# Refining a nanobody against a PepSY-like protein

The surface this nanobody covers is a stretch of β-strands and neighboring loops, where leucine, tryptophan and proline side chains lie among polar and charged ones. It belongs to a beta-lactamase-inhibitor-like PepSY-like domain-containing protein from Chitinophagaceae, and the sequence used may be a single domain of it. All structures and effects on binding described here are computed predictions, not laboratory measurements.

Target sequence: MKNVILTCIASLVVVAQLSAQQTGRPVITDNLQSMQMNALPVSKIHVKAMRDFLKRDKPAANAEWMIVENGFVVKYTDKNNSHCRSVYNSRGQFSYTIKQYYESNMPRDVRGMVKSQYYDFTITLVEEIITPLRPLVYVVHLEDANTLKNIRISDREMEVKDEYKRNWPK

Starting nanobody: EVQLVESGGGLVQPGGSLRLSCAASDYSILLYRRGWYRQAPGKGREFVAAISPSGYTDYADSVKGRFTISRDNSKNTVYLQMNSLRAEDTAVYYCAALGPSGRVEDYWGQGTQVTVSS

A model of the two together, with the target as the first chain:
């Protein structure tokens, strides 16, 4: 499970943490925001992350920033209509971006690799993971009538990271 | 935190129809299986219907042929079309987003009341 967690963390746990942070921690008051503005190092760190983001990606439209316990998260839609999240650490340094899209926007060679082995599976979602100084990682989510699979693709290598049977609590 | 917002419940006569909707506030659950459960007063929660991310469906025997589950991933919404309603369908209906593994938290809506009465 620990080795599977790294891929699941990128796809599932990170998404769950982002969702909880997105919905759960209200900024404490307008007075606290005023106090935060007077704490220039924190404000400068947030501006650093925002500047890096604009250099790294040119969003098609509105980007939504959230201050979270361990840094900053920005949600946006890129120019290809991918649902994207970029994460910055508490020092304003870029940690990673996850871009989510459907099979229709999947790179042709990546799709070919998956379908060559998993022809009978439906591709339900693709996650593209961008980390500094590392190759692109694709996590391809597959489904048939009984099985869900998560396939990791990086550097032209493909491996099954997770496999689950259909389980409906009845 | 992902929020599931249910709508479409209400009072209907036997033989009538209702359509329940469950919208999710965040696309983080696109990989989740989505479903409906119901709970009548004094009874345990009962599975009603489920739909996988790619559209595989499953139904409780008591609703097969009468209820249809569907999903619209572009709207992050799941629907339950309930036809030929019966008194025994009276319950609070909960939508759910069930994580793809046992280590990912499941999400539940607040419930919507469906009452089938003359």
């Amino acid at each position: 499970m620990k080795n599977v967690i790294l891929t699941c963390i990128a796809s599932l746990v990170v998404v769950a943490q982002l969702s909880a942070q997105q919905t759960g921690r209200p900024v404490i008051t307008d007075n606290l925001q005023s106090m935060q503005m007077n704490a220039l190092p924190v404000s400068k760190i947030h501006v650093k992350a925002m500047r890096d983001f604009l250099k790294r990606d040119k969003p098609a439209a509105n980007a939504e920033w959230m201050i979270v316990e361990n840094g900053f998260v920005v949600k946006y839609t890129d120019k290809n209509n991918s649902h994207c999240r970029s994460v910055y650490n508490s020092r304003g340094q870029f940690s990673y971006t996850i871009k989510q899209y459907y099979e229709s926007n999947m790179p042709r060679d990546v799709r070919g690799m998956v379908k060559s082995q998993y022809y009978d599976f439906t591709i339900t979602l693709v996650e593209e993971i961008i980390t500094p100084l590392r190759p692109l990682v694709y996590v391809v989510h597959l489904e048939d009538a009984n099985t869900l699979k998560n396939i990791r693709i990086s550097d032209r290598e493909m491996e099954v990271k997770d496999e689950y049977k259909r389980n409906w609590p009845k | 935190e992902v929020q599931l917002v249910e709508s479409g419940g209400g009072l209907v006569q036997p033989g009538g129809s209702l359509r329940l909707s469950c919208a999710a506030s965040d696309y983080s659950i696109l990989l989740y299986r989505r479903g409906w459960y119901r709970q009548a007063p004094g009874k345990g929660r009962e599975f009603v219907a489920a739909i996988s991310p790619s559209g595989y469906t499953d139904y409780a025997d008591s609703v097969k042929g009468r209820f249809t589950i569907s999903r619209d991933n572009s709207k992050n919404t799941v629907y339950l079309q309930m036809n030929s309603l019966r008194a025994e369908d009276t319950a609070v209906y909960y939508c759910a987003a069930l994580g793809p593994s046992g280590r990912v938290e499941d999400y539940w809506g607040q419930g919507t009341q469906v009452t089938v009465s003359s």

Residues are numbered sequentially along each chain, not by an antibody scheme. Each step changes the template, meaning the best design so far, and is judged against it. CDR1, CDR2 and CDR3 are the nanobody's binding loops.

## Step 1: Y27W, Y56Q and Y107K

Together, these changes are computed to be unfavorable. In the template, Y27 of CDR1 rests against target H83, Y56 of CDR2 covers target E143, D144 and A145, and Y107 of CDR3 has no stable partner. The variant cannot be placed reliably on the target. Losing the ring at position 56 may matter, although the other changes could share the blame.

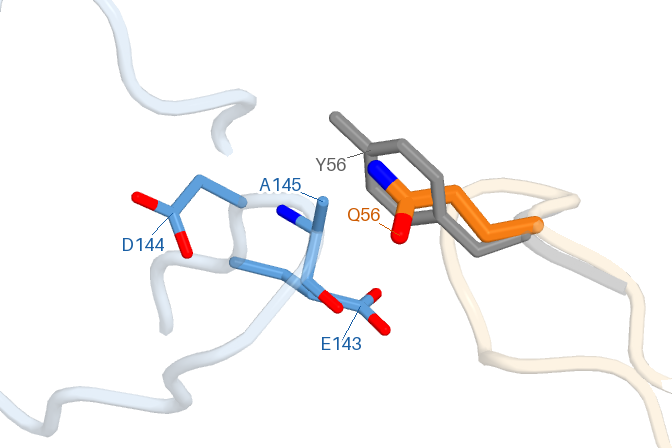
Y56Q laid onto the template's pose near target E143, D144 and A145, with the old side chain gray, the new one orange and target residues blue. Each close-up shows one of several predicted models, with close polar atoms joined by dashes; the text goes by what most predictions agree on, which may be fewer bonds.

## Step 2: S28T and R33I

This CDR1 pair is computed to be favorable and enters the template. Where R33 lay against target W168, I33 meets R166, W168 and P169. Position 28 goes from no stable contact to grazing target R85. As the nanobody shifts, its Y56 and D58 reach target W168, while its L98 leaves that ring.

Isoleucine plausibly suits the nonpolar tryptophan and proline, and it removes a positive charge near target R166. A contribution from S28T cannot be excluded.

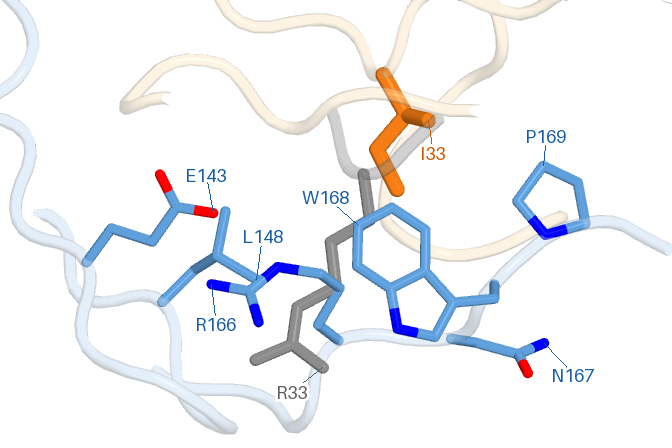
R33I among target E143, L148, R166, N167, W168 and P169.

## Step 3: Y56V, P100E and E105P

The computed effect is strongly unfavorable. Nanobody Y56 now spans target E143 to A145, R166 and W168, and hydrogen-bonds to the A145 backbone. In CDR3, P100 leans on target Y164, while E105 has no lasting contact. No dependable pose emerges for the variant. Valine lacks tyrosine's reach and hydroxyl, but moving a proline within CDR3 could also distort that loop.

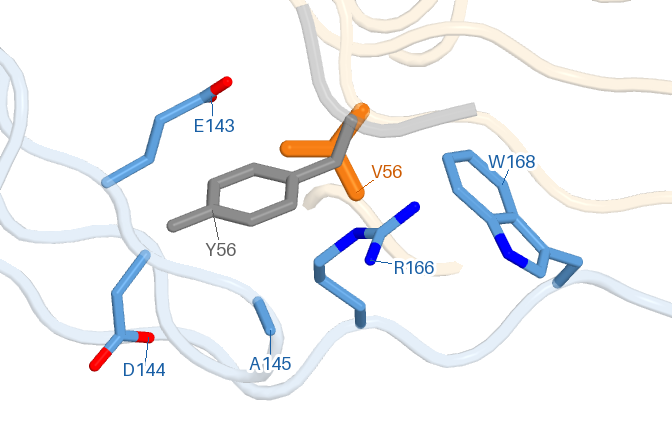
Y56V beside target E143, D144, A145, R166 and W168.

## Step 4: S54A

On its own, S54A is computed to be favorable, and it is carried forward. This CDR2 residue still sits against target T122 and E143 and keeps its backbone hydrogen bond to E143. The side-chain hydrogen bond disappears, and the pose adjusts.

The contacts alone do not explain the gain. A hydroxyl must shed water to enter an interface, and this one's bond may not repay that cost.

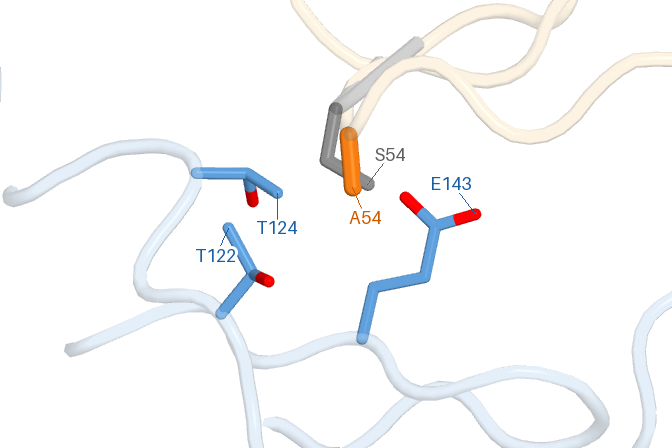
S54A next to target T122, T124 and E143.

## Step 5: D26S, S52Q and L98V

This combination is computed to be highly unfavorable. In the template, D26 of CDR1 forms a salt bridge with target K75, and L98 of CDR3 touches target P169. S52 of CDR2 hydrogen-bonds to target E143 while tucked against R166 and W168. Glutamine may be too long for that space, but the variant's placement is too uncertain to confirm it.

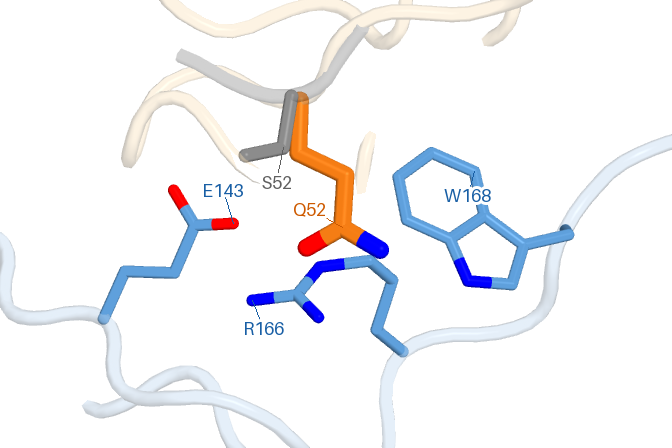
S52Q overlaid on the template's pose, with target E143, R166 and W168.

## Step 6: P53R, Y56L and P100L

These changes are computed to be unfavorable by a wide margin. They replace the CDR2 proline on target T124, the CDR3 proline on target Y164 and the tyrosine bonded to target A145. The model finds no convincing arrangement. Removing prolines may loosen both loops, and leucine cannot supply tyrosine's hydrogen bond.

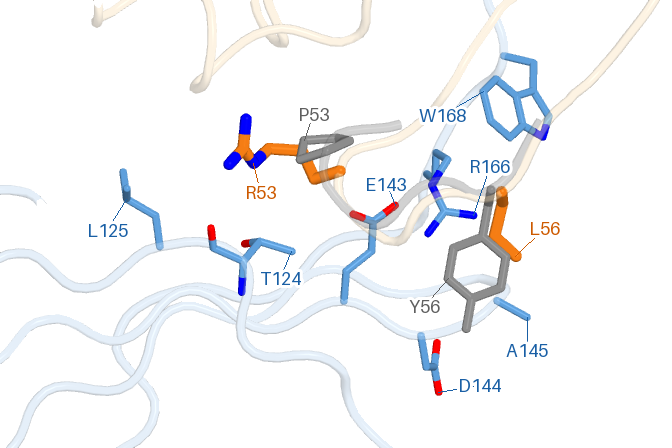
Y56L and P53R on the template's pose, with target T124, L125, E143, D144, A145, R166 and W168.

## Step 7: L30F, I33W and Y56E

The result is computed to be strongly unfavorable. In the template's CDR1, L30 meets target L125, and I33 fits against target R166, W168 and P169. Larger rings might crowd these sites, while glutamate at position 56 would bring negative charge toward target E143 and D144. Without a trustworthy pose, both ideas remain inferences.

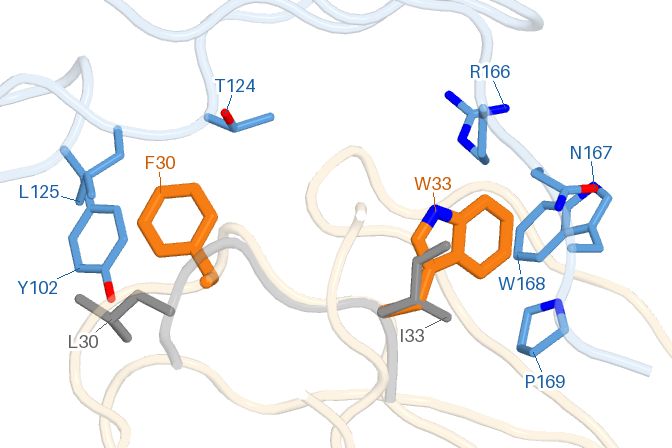
I33W and L30F on the template's pose, with target Y102, T124, L125 and R166 to P169.

## Step 8: D58K, S101T and V104R

Computed to be favorable, this trio joins the template. In CDR2, K58 keeps the contact with target W168 but gives up aspartate's salt bridge to K170. Neither CDR3 position holds a steady contact before or after. In the shifted pose, nanobody A50 reaches target P169, framework Y37 loses its hydrogen bond to that proline's backbone, and nanobody P100 leaves target Y164.

These contacts offer no clear reason for the gain, though they suggest that the salt bridge is dispensable.

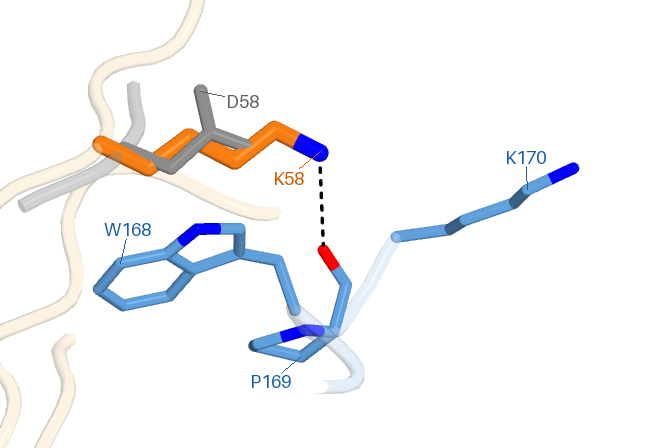
D58K alongside target W168, P169 and K170.

## Step 9: G99S, T101A and E105M

These CDR3 changes are computed to be about neutral, so the template stays. The pose moves and A101 picks up a contact with target Y164, while positions 99 and 105 remain without stable partners. An added contact need not mean a better design.

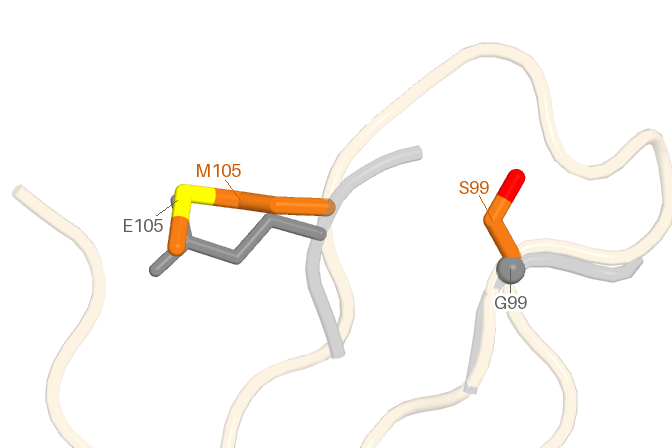
E105M and G99S, with no target residue near enough to draw.

## Step 10: L30S and E105M

The computed effect is again roughly neutral, and neither change is kept. Serine at position 30 still touches target L125, and M105 reaches target P169 as the pose shifts. Position 30 may not need a large hydrophobic side chain, or a loss there may offset a gain from methionine.

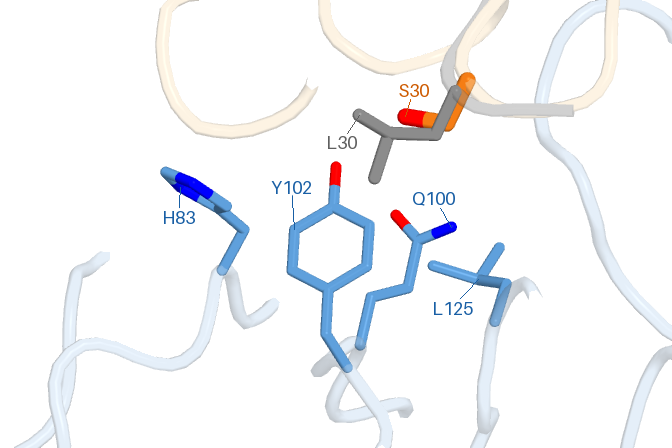
L30S near target H83, Q100, Y102 and L125.

## Step 11: L30V, L31G and I33R

This CDR1 set is computed to be unfavorable. V30 keeps target L125 and adds Y102, but G31 only brushes L125, where leucine lay against both L125 and H141. R33 trades packing on target R166, W168 and P169 for hydrogen bonds to N167.

Elsewhere, nanobody Y37 and P100 gain contacts, while F47 and S52 lose some. Lost packing at positions 31 and 33 is a likely cause, but this step cannot separate them.

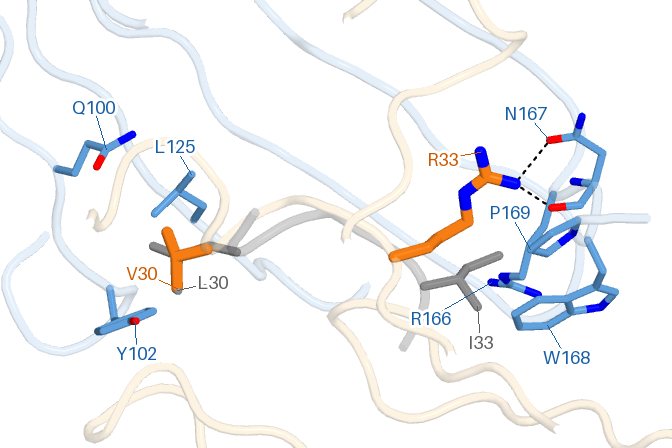
I33R and L30V with target Q100, Y102, L125 and R166 to P169.

## Step 12: L31G

Taken alone, L31G is computed to be unfavorable. The pose shifts, the contact with target H141 vanishes, and only a glancing touch on L125 remains. Here the penalty belongs to one change. Leucine probably fills space that glycine leaves empty, and glycine may also make CDR1 more flexible.

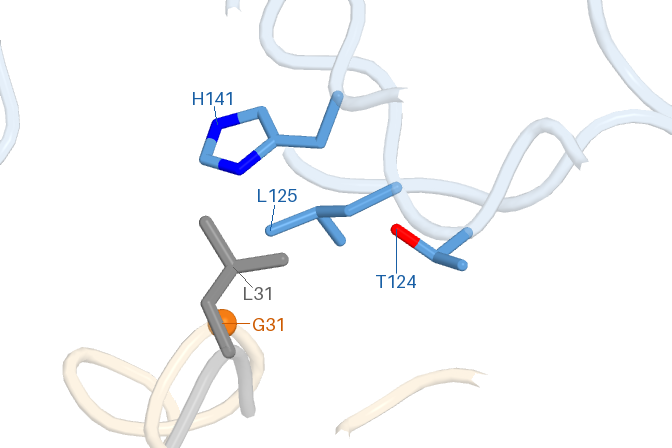
L31G facing target T124, L125 and H141.

## Step 13: D26S, Y27V and L98Q

The three changes are computed to make little difference and are not retained. S26 loses the salt bridge to target K75, while V27 and Q98 preserve contacts with target H83 and P169, respectively. With the shift in pose, nanobody P100 reaches target L148 and nanobody A50 leaves target P169.

All three positions appear tolerant. Because step 5 also alters positions 26 and 98, S52Q becomes the main suspect there.

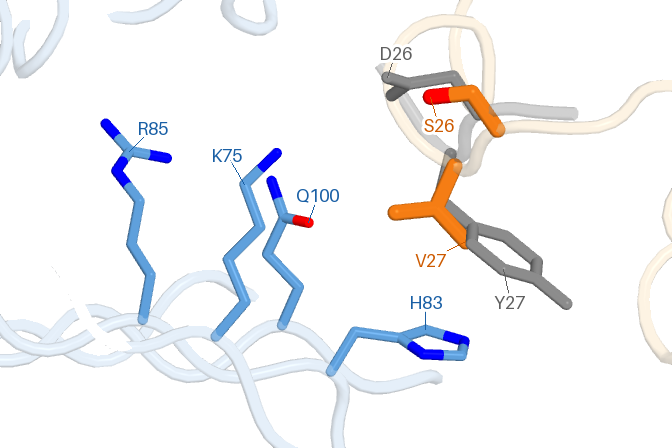
Y27V and D26S near target K75, H83, R85 and Q100.

## Step 14: P53W and A54P

This CDR2 pair is computed to be very unfavorable. In the template, P53 rests on target T124, and A54 lies against target T122 and E143, bonding to the latter through its backbone. Proline has no backbone hydrogen to donate, and tryptophan may be too bulky beside it. Either could explain why the variant has no reliable pose.

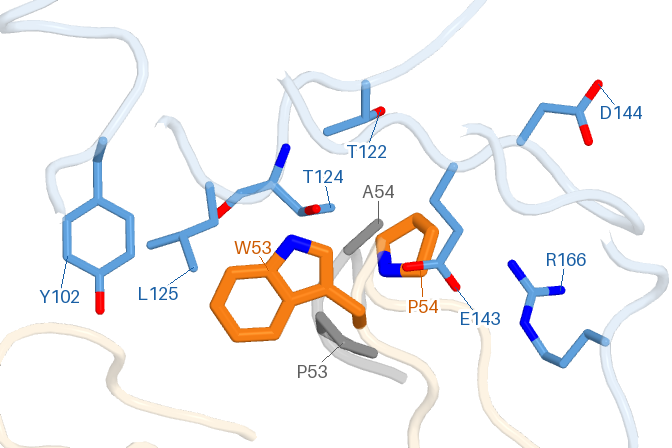
A54P and P53W on the template's pose, with target Y102, T122, T124, L125, E143, D144 and R166.

## Step 15: L30V, I33R and E105M

In combination, these are computed to be unfavorable. The pose moves, V30 touches target Y102 as well as L125, and M105 finds no stable partner. R33 again exchanges isoleucine's packing for a hydrogen bond to the target's N167 backbone. Read with steps 2 and 11, this suggests that nonpolar packing serves position 33 better, although no step changes it alone.

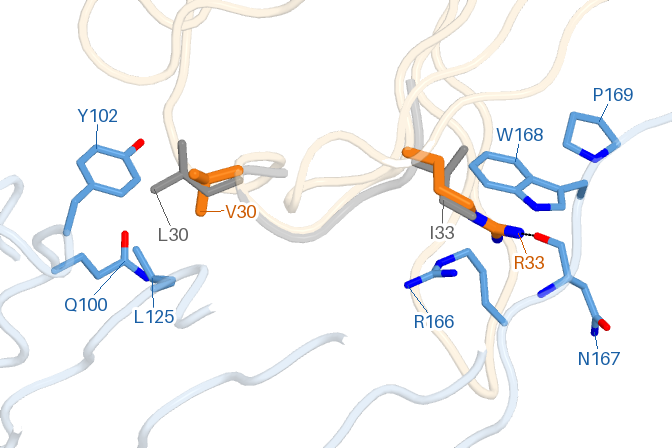
I33R and L30V beside target Q100, Y102, L125 and R166 to P169.

## Step 16: L98G, G99S and E105M

This CDR3 set is computed to be favorable and becomes the template. G98 only skims target P169, where leucine was seated, and S99 lightly touches target N167 and P169. Unlike the glutamate it replaces, M105 lies against target P169 and K170 and forms a backbone-to-backbone hydrogen bond with K170.

In the new pose, nanobody P100 meets target L148 and bonds to the N167 backbone, and framework Y37 regains its bond to target P169. Nanobody F47, A50 and S52 lose contact with target K170, P169 and R166, respectively.

G99S and E105M bring no gain in step 9, where L98 is present. Removing that leucine may let CDR3 settle along the target's backbone, so the changes may depend on one another.

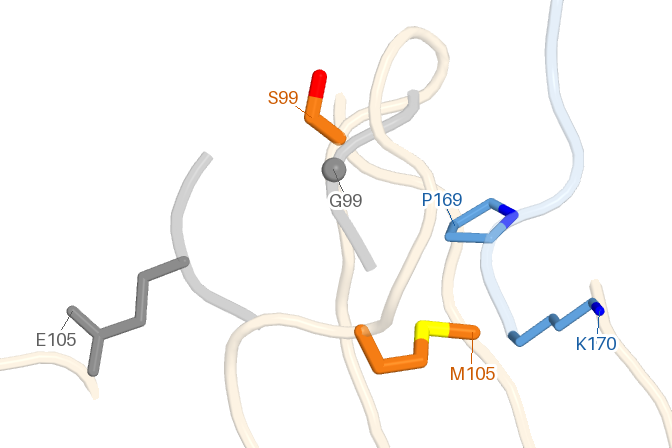
E105M and G99S near target P169 and K170, with the previous nanobody laid onto the new pose.

## The resulting design

The best design comes from step 16 and is computed to be far more favorable than the start. It carries S28T, R33I, S54A, D58K, L98G, G99S, S101T, V104R and E105M, and its interface is predicted with confidence.

Final nanobody: EVQLVESGGGLVQPGGSLRLSCAASDYTILLYIRGWYRQAPGKGREFVAAISPAGYTKYADSVKGRFTISRDNSKNTVYLQMNSLRAEDTAVYYCAAGSPTGRRMDYWGQGTQVTVSS

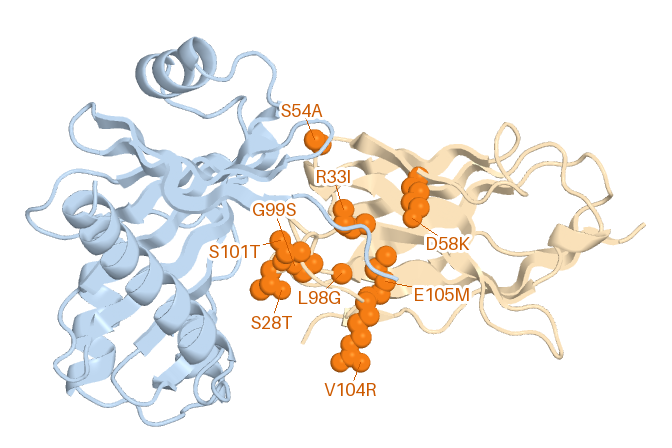
The whole final complex, with the target pale blue, the nanobody pale orange and side chains that differ from the start as orange spheres.

## What this target wants from a binder

In CDR1, the predictions favor medium-sized hydrophobic side chains: leucine at 31 against target L125 and H141, and probably isoleucine at 33 against target R166, W168 and P169. Nanobody positions 26, 27 and 30 seem more forgiving.

In CDR2, they favor compact S52, P53 and A54 around target T122, T124 and E143, with Y56 bridging target A145 and W168. Every variant lacking that tyrosine fares worse, though each carries other changes too. In CDR3, they favor G98, S99 and M105 together, in a loop that pairs its backbone with target N167 and K170.

The predictions argue most directly against glycine at 31. Combined changes also caution against arginine or tryptophan at 33, bulk at 52 or 53, and proline at 54. Overall, close packing and backbone hydrogen bonds appear to matter more for predicted binding than the starting salt bridges.